# Fitting a nanobody to an exposed aromatic strand

An exposed strand poses a twofold chemical problem: its backbone needs hydrogen-bond partners, while its aromatic side chains favor shelter from water. This site, on a cyclic nucleotide-binding protein from Bacteroides heparinolyticus, presents such a strand beside helices bearing both oily and charged groups. The binder is a nanobody.

Target: MEKHKIQLTEKDIDLIESSFKKFKVHKGECLIKKDELEKYMYIVEDGIFRYYTCNEIHQEDTFWFVFKDECLNPGCILTCDTPSLFNIQALCESIVWGIHRDVLFNICEESMAINSIKRILVEYFAKKTVKEIIAF

Starting nanobody: QVQLQESGGGLVQAGGSLRLSCAASGIDIRFFAVAWYRQTPGKQRERIAIIYIGGITEYVDSVKGRFTISRDDAKNTMYLQMNSLIPEDTAVYYCNLLRPGFFGLLSFWGRGTQVTVSS

Computed backbone of the complex, before any changes:
């Protein structure tokens, strides 16, 4: 984000800070549950999360881990109402910062700088997906 | 086009060893968790081992201590070392790449390689 020289005003910083909420997540708690619609996007401040699904004999199949400074549920910044395909569970006492997608959308309408950051993130994830599919 | 090609399967006597390889093309395995599954006729595929990007591994109890999953990201290839094979290990073995994508789950499968363990 800072690499694109986007200038945030003090008003932009106030909007961001007042729009994100801090959540404590207990070990073993699922922050996001499969088949439920999750409207929050989260950034991990501290802790470790795993993604898992359950197979047909109800065993938990972990397939991904998320650590400090990484994003949970980044697809939330799109406006589609798609239930989660997987569970996302805290593996230890954790702290995340969350924002509701409607609140994120509103602050993006109020600030061109914040909206530009959102656009860059969407472009980053789209490009990353393409590169990770295509190997040299 | 993404292609995963397993090799190293075949017929082996009980107590023997095999090393399965899975070469990936059209995709960079560095960005995926890597797993091996197996399937016997009439049953669903069972995940038997996974190695995550950070190198952490997990195994089902039936293969723990006998099988070792590994990845060579530089060669874009993943492996399953299978030791102390028993007839119950007879199955088609599949490699799998998976991760959460921006738009859901990204998952790619190989075509499978037969492993047959004779008594």

Numbering is sequential along each chain. All structures, and all judgments of whether binding rises, falls or holds, come from computation rather than measurement.

Initially, the binder's Arg47 and Tyr52 hydrogen-bond to the backbone of target Thr62. Its third binding loop, CDR3, sets Pro100 against target Tyr51, Phe63, Trp64 and Phe86. Each variant is made from the running best, beginning with this design.

## The rim near target Trp64

Does the F31D variant bind more tightly than the running best?

Prediction: No, about as tightly. The binder's CDR1 residue only grazes target Trp64, whether as phenylalanine or aspartate, which may explain the tolerance. Elsewhere, binder Phe108 gains a contact while Phe102 and Phe103 lose packing. The starting design stays.

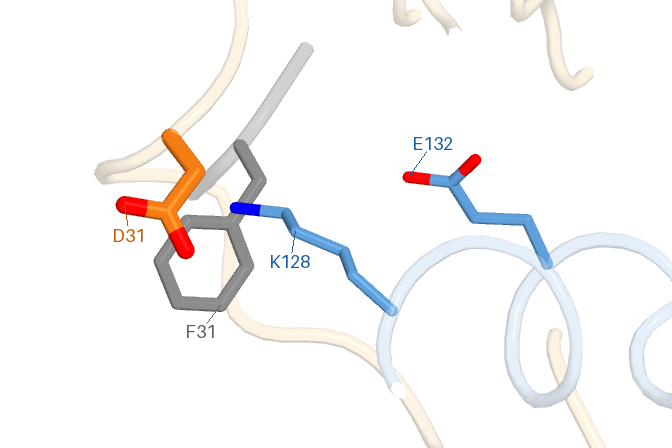
F31D near target Lys128 and Glu132, with the old side chain gray, the new one orange and target residues blue. The close-ups each come from a single predicted structure, whose polar contacts are dashed; a bond that most other predictions lack is treated as absent in the text.

## CDR3 and the surrounding loops

Is the combination P100R, F102I and F108Y an upgrade for binding?

Prediction: No, it is a large downgrade. Binder Pro100 sits among the target's aromatic rings, Phe102 covers target Pro74, Gly75, Ile77, Leu78 and Phe125, and Phe108 has no steady partner. The variant cannot be placed reliably, and this comparison cannot apportion blame.

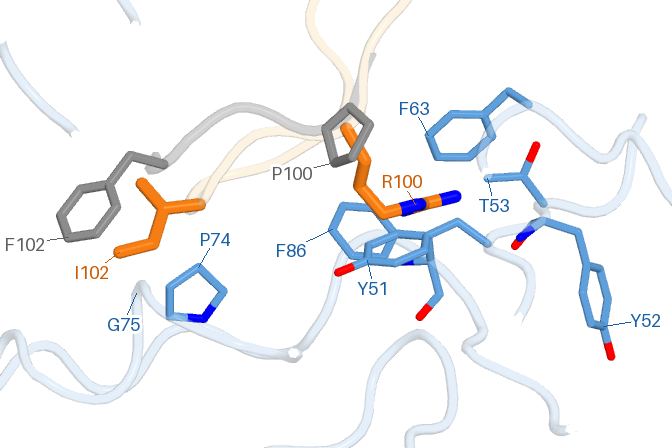
F102I and P100R, laid onto the earlier pose, near target Tyr51, Phe63, Pro74 and Phe86.

What does P100R alone do to complex formation?

Prediction: Complex formation is strongly disfavored, with no dependable pose. This substitution could therefore account for the preceding loss by itself. A long, charged arginine probably fits poorly among rings that accommodate compact proline.

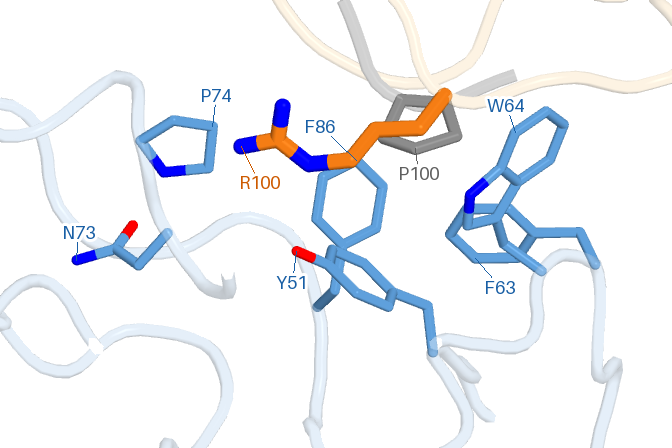
P100R beside target Tyr51, Phe63, Trp64 and Phe86.

How does the variant with I50L and F102K bind?

Prediction: Far more weakly than the running best, and its position is uncertain. Binder Ile50 only brushes target Thr62 and Phe63, whereas Phe102 covers an oily patch. Putting lysine's charge there is a plausible cause, though I50L may contribute.

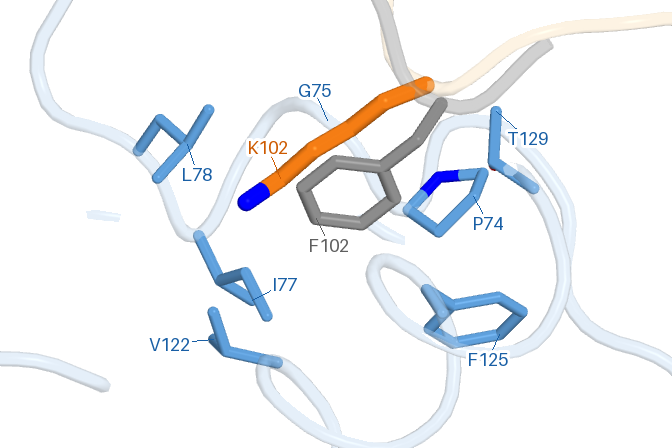
F102K, laid onto the earlier pose, near target Ile77, Leu78 and Phe125.

Does P100V leave the target bound more firmly?

Prediction: No, less firmly, though the loss is smaller than with arginine. No reliable pose emerges. Valine is small and nonpolar, so the target's aromatic cluster seems to need more than oiliness, perhaps proline's ring shape or its restraint of the loop.

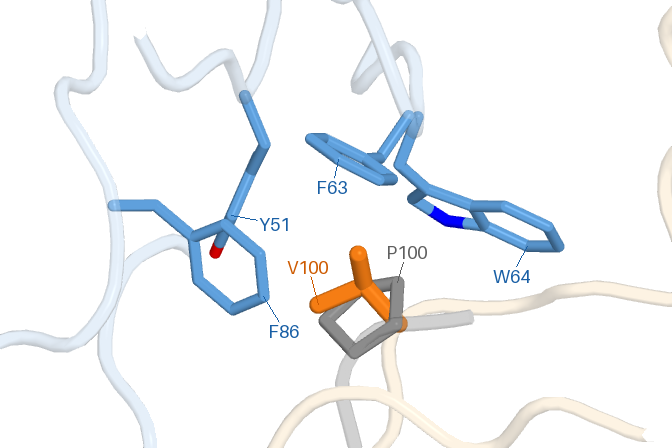
P100V beside target Tyr51, Phe63, Trp64 and Phe86.

Do G26Y, F32N and F108L together tighten binding?

Prediction: No, they loosen it greatly, leaving no trustworthy pose. Binder Gly26 and Phe108 have no steady target partners, and Phe32 merely skims target Trp64. These contacts do not explain the loss; altered loop structure might.

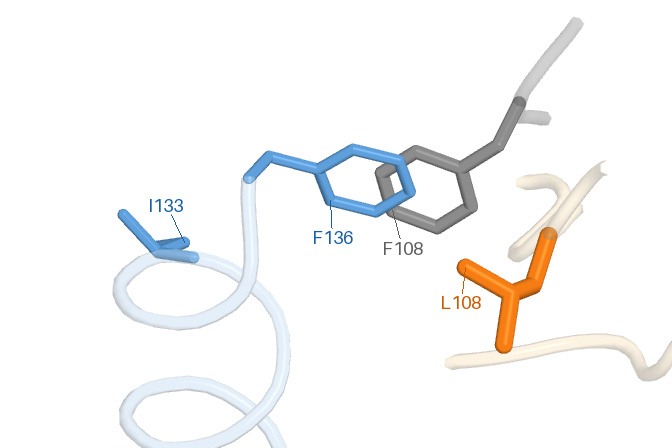
F108L near target Ile133 and Phe136.

## The strand around target Phe63

Is Y52F with L105I an upgrade?

Prediction: Yes, and this variant becomes the running best. Binder residue 52, in CDR2, loses its hydrogen bond to the target Thr62 backbone but still lies against Thr62, Phe63 and Phe65, suggesting that the ring matters more than the hydroxyl. Binder Ile105 keeps leucine's contact with target Phe63, and Phe108 reaches target Ile133. Neither substitution can take sole credit.

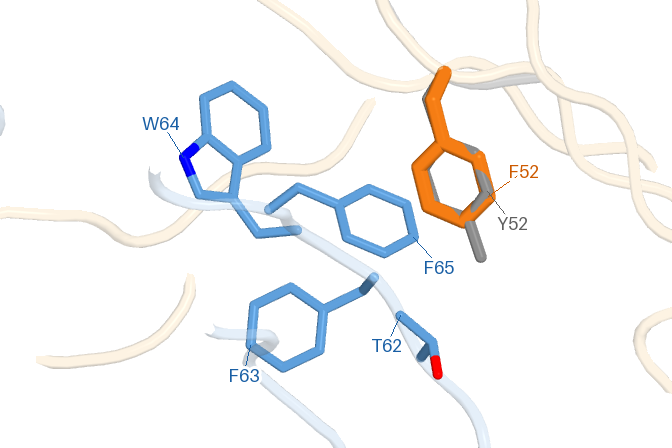
Y52F against target Thr62, Phe63, Trp64 and Phe65.

## The helical flank

How do I27M and F102L affect complex formation?

Prediction: They leave it about the same and are not kept. Binder Leu102 retains target Leu78 and Phe125 but releases Ile77, so an aromatic ring appears dispensable here. Binder residue 27 loses target Glu132, which Leu106 picks up, and Phe108 leaves target Ile133.

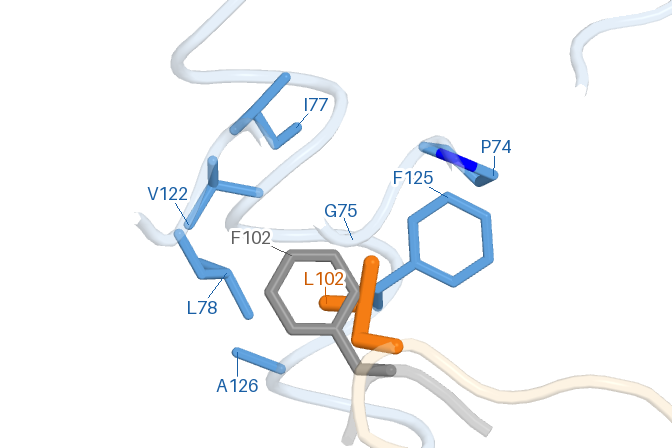
F102L near target Ile77, Leu78 and Phe125.

## Target Phe63 and its neighbors

How does the L98I variant bind compared with the running best?

Prediction: More tightly, and it is carried forward. Both side chains rest on target Phe63. Binder Ile105 gains target Leu85, while Phe108 loses target Ile133. Isoleucine branches closer to the backbone, which may settle CDR3 into a better fit.

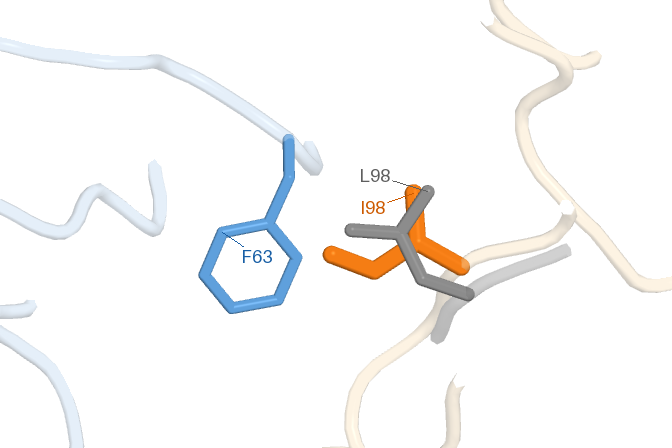
L98I against target Phe63.

## The edges of the site

Do I53W and F103V hold the target more firmly?

Prediction: No, about as firmly. Binder Trp53 loses isoleucine's contact with target Trp64. Binder Val103 trades target Leu78 and Cys80 for Gly75, whose backbone now hydrogen-bonds to that of binder Phe102. Gains and losses may cancel, and the running best stays.

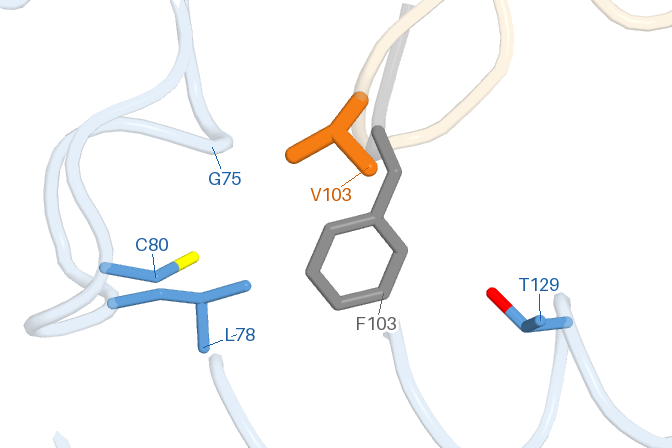
F103V near target Gly75, Leu78 and Cys80.

Does the variant with F103L, G104A and L106D bind more tightly?

Prediction: No, about as tightly, so it is set aside. Binder Leu103 keeps target Cys80 but loses Leu78, and residue 104 still only grazes target Leu85. Binder residue 106 exchanges packing on target Glu132 for a salt bridge to target Lys128, possibly offset by repulsion from that glutamate.

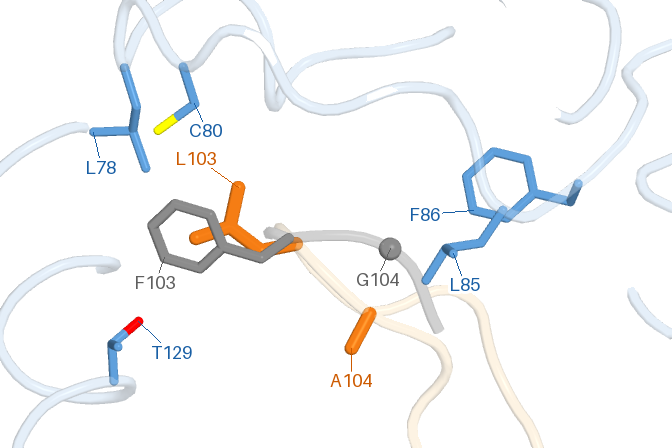
F103L and G104A near target Leu78, Cys80, Leu85 and Phe86.

## The patch at target Leu85 and Phe86

Are E58Q, I105T and L106T an upgrade together?

Prediction: No, they are a large downgrade, without a reliable pose. Binder Glu58 hardly meets the target, and Leu106's contact with target Glu132 has already proved replaceable. Suspicion falls on I105T, which brings a hydroxyl to oily target Phe63, Leu85 and Phe86, but its effect is not isolated.

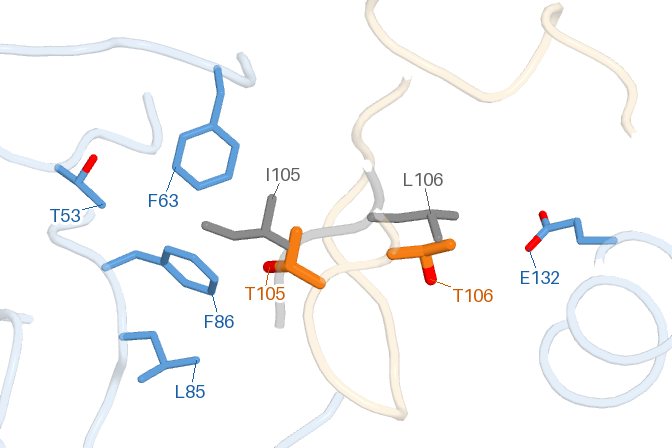
I105T and L106T near target Phe63, Leu85, Phe86 and Glu132.

What do I98P and G104T do to complex formation?

Prediction: They strongly disfavor it, and the pose is unresolved. Binder Ile98 rests on target Phe63, while Gly104 skims target Leu85 and Phe86. Proline may distort the base of CDR3, or threonine may crowd a position that tolerates alanine.

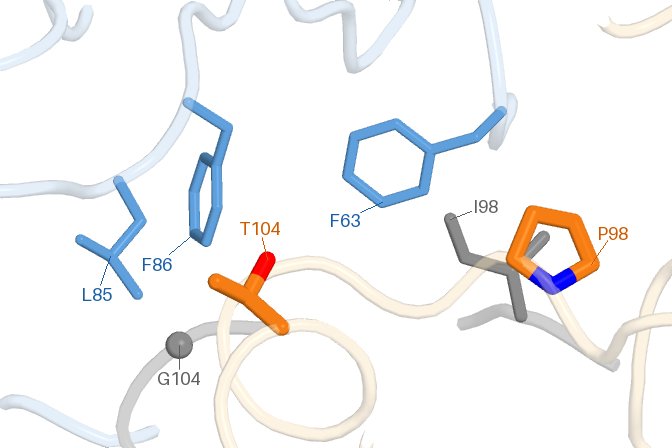
G104T and I98P, laid onto the earlier pose, near target Phe63, Leu85 and Phe86.

## Around target Trp64

How does the variant with A33S, I53P and F102P bind?

Prediction: More tightly, making it the running best. Binder residue 33 exchanges packing on target Trp64 for a hydrogen bond to the target Phe63 backbone, and Pro53 keeps isoleucine's contact with Trp64. Binder Pro102 gives up most of phenylalanine's packing, only brushing target Leu78 and Phe125. The new bond or stiffer loops could explain the gain, but their contributions cannot be separated.

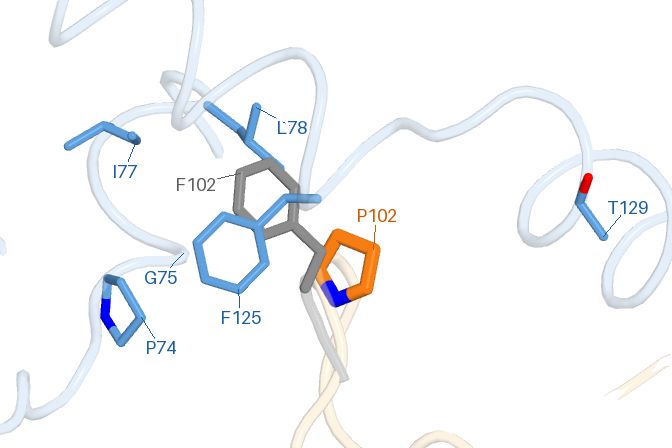
F102P near target Ile77, Leu78 and Phe125.

In this background, does F31D leave the target bound more firmly?

Prediction: No, about as firmly, and it is not kept. Binder residue 31 still grazes target Trp64, and now Lys128, without forming a salt bridge. Binder Phe103 and Leu106 gain packing, but Arg99 approaches the like-charged target Lys128.

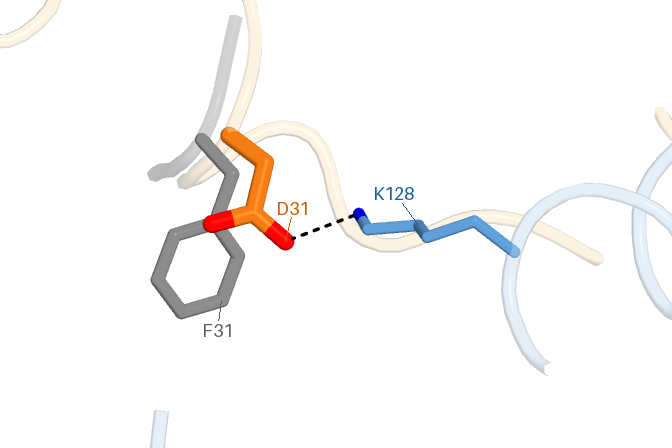
F31D near target Lys128.

## What this target wants

The overall best carries A33S, Y52F, I53P, L98I, F102P and L105I. It is predicted to bind far better than the start, with moderate confidence in the modelled interface.

Final nanobody: QVQLQESGGGLVQAGGSLRLSCAASGIDIRFFSVAWYRQTPGKQRERIAIIFPGGITEYVDSVKGRFTISRDDAKNTMYLQMNSLIPEDTAVYYCNLIRPGPFGILSFWGRGTQVTVSS

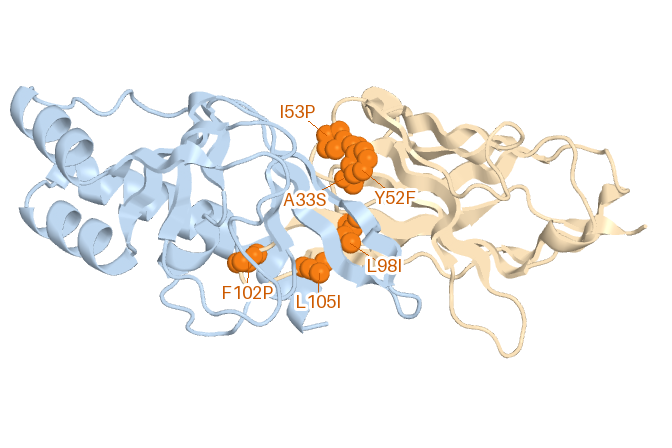
The final complex, with the target pale blue, the binder pale orange and side chains that differ from the start as orange spheres.

The predictions favor close, nonpolar packing around target Phe63, Trp64 and Phe65. Proline at binder position 100 and isoleucine at 98 have the clearest support. The best design also uses phenylalanine at 52, proline at 53, and isoleucine at 105, which reaches target Leu85 and Phe86. Binder Ser33 and Arg47 supply hydrogen bonds to the target strand's backbone.

Binder positions 31, 103 and 106 appear more forgiving, and 102 accepts leucine or proline. The predictions argue against arginine or valine at 100. Less certainly, because they appear only in combinations, they also discourage lysine at 102, threonine at 104 or 105, and proline at 98.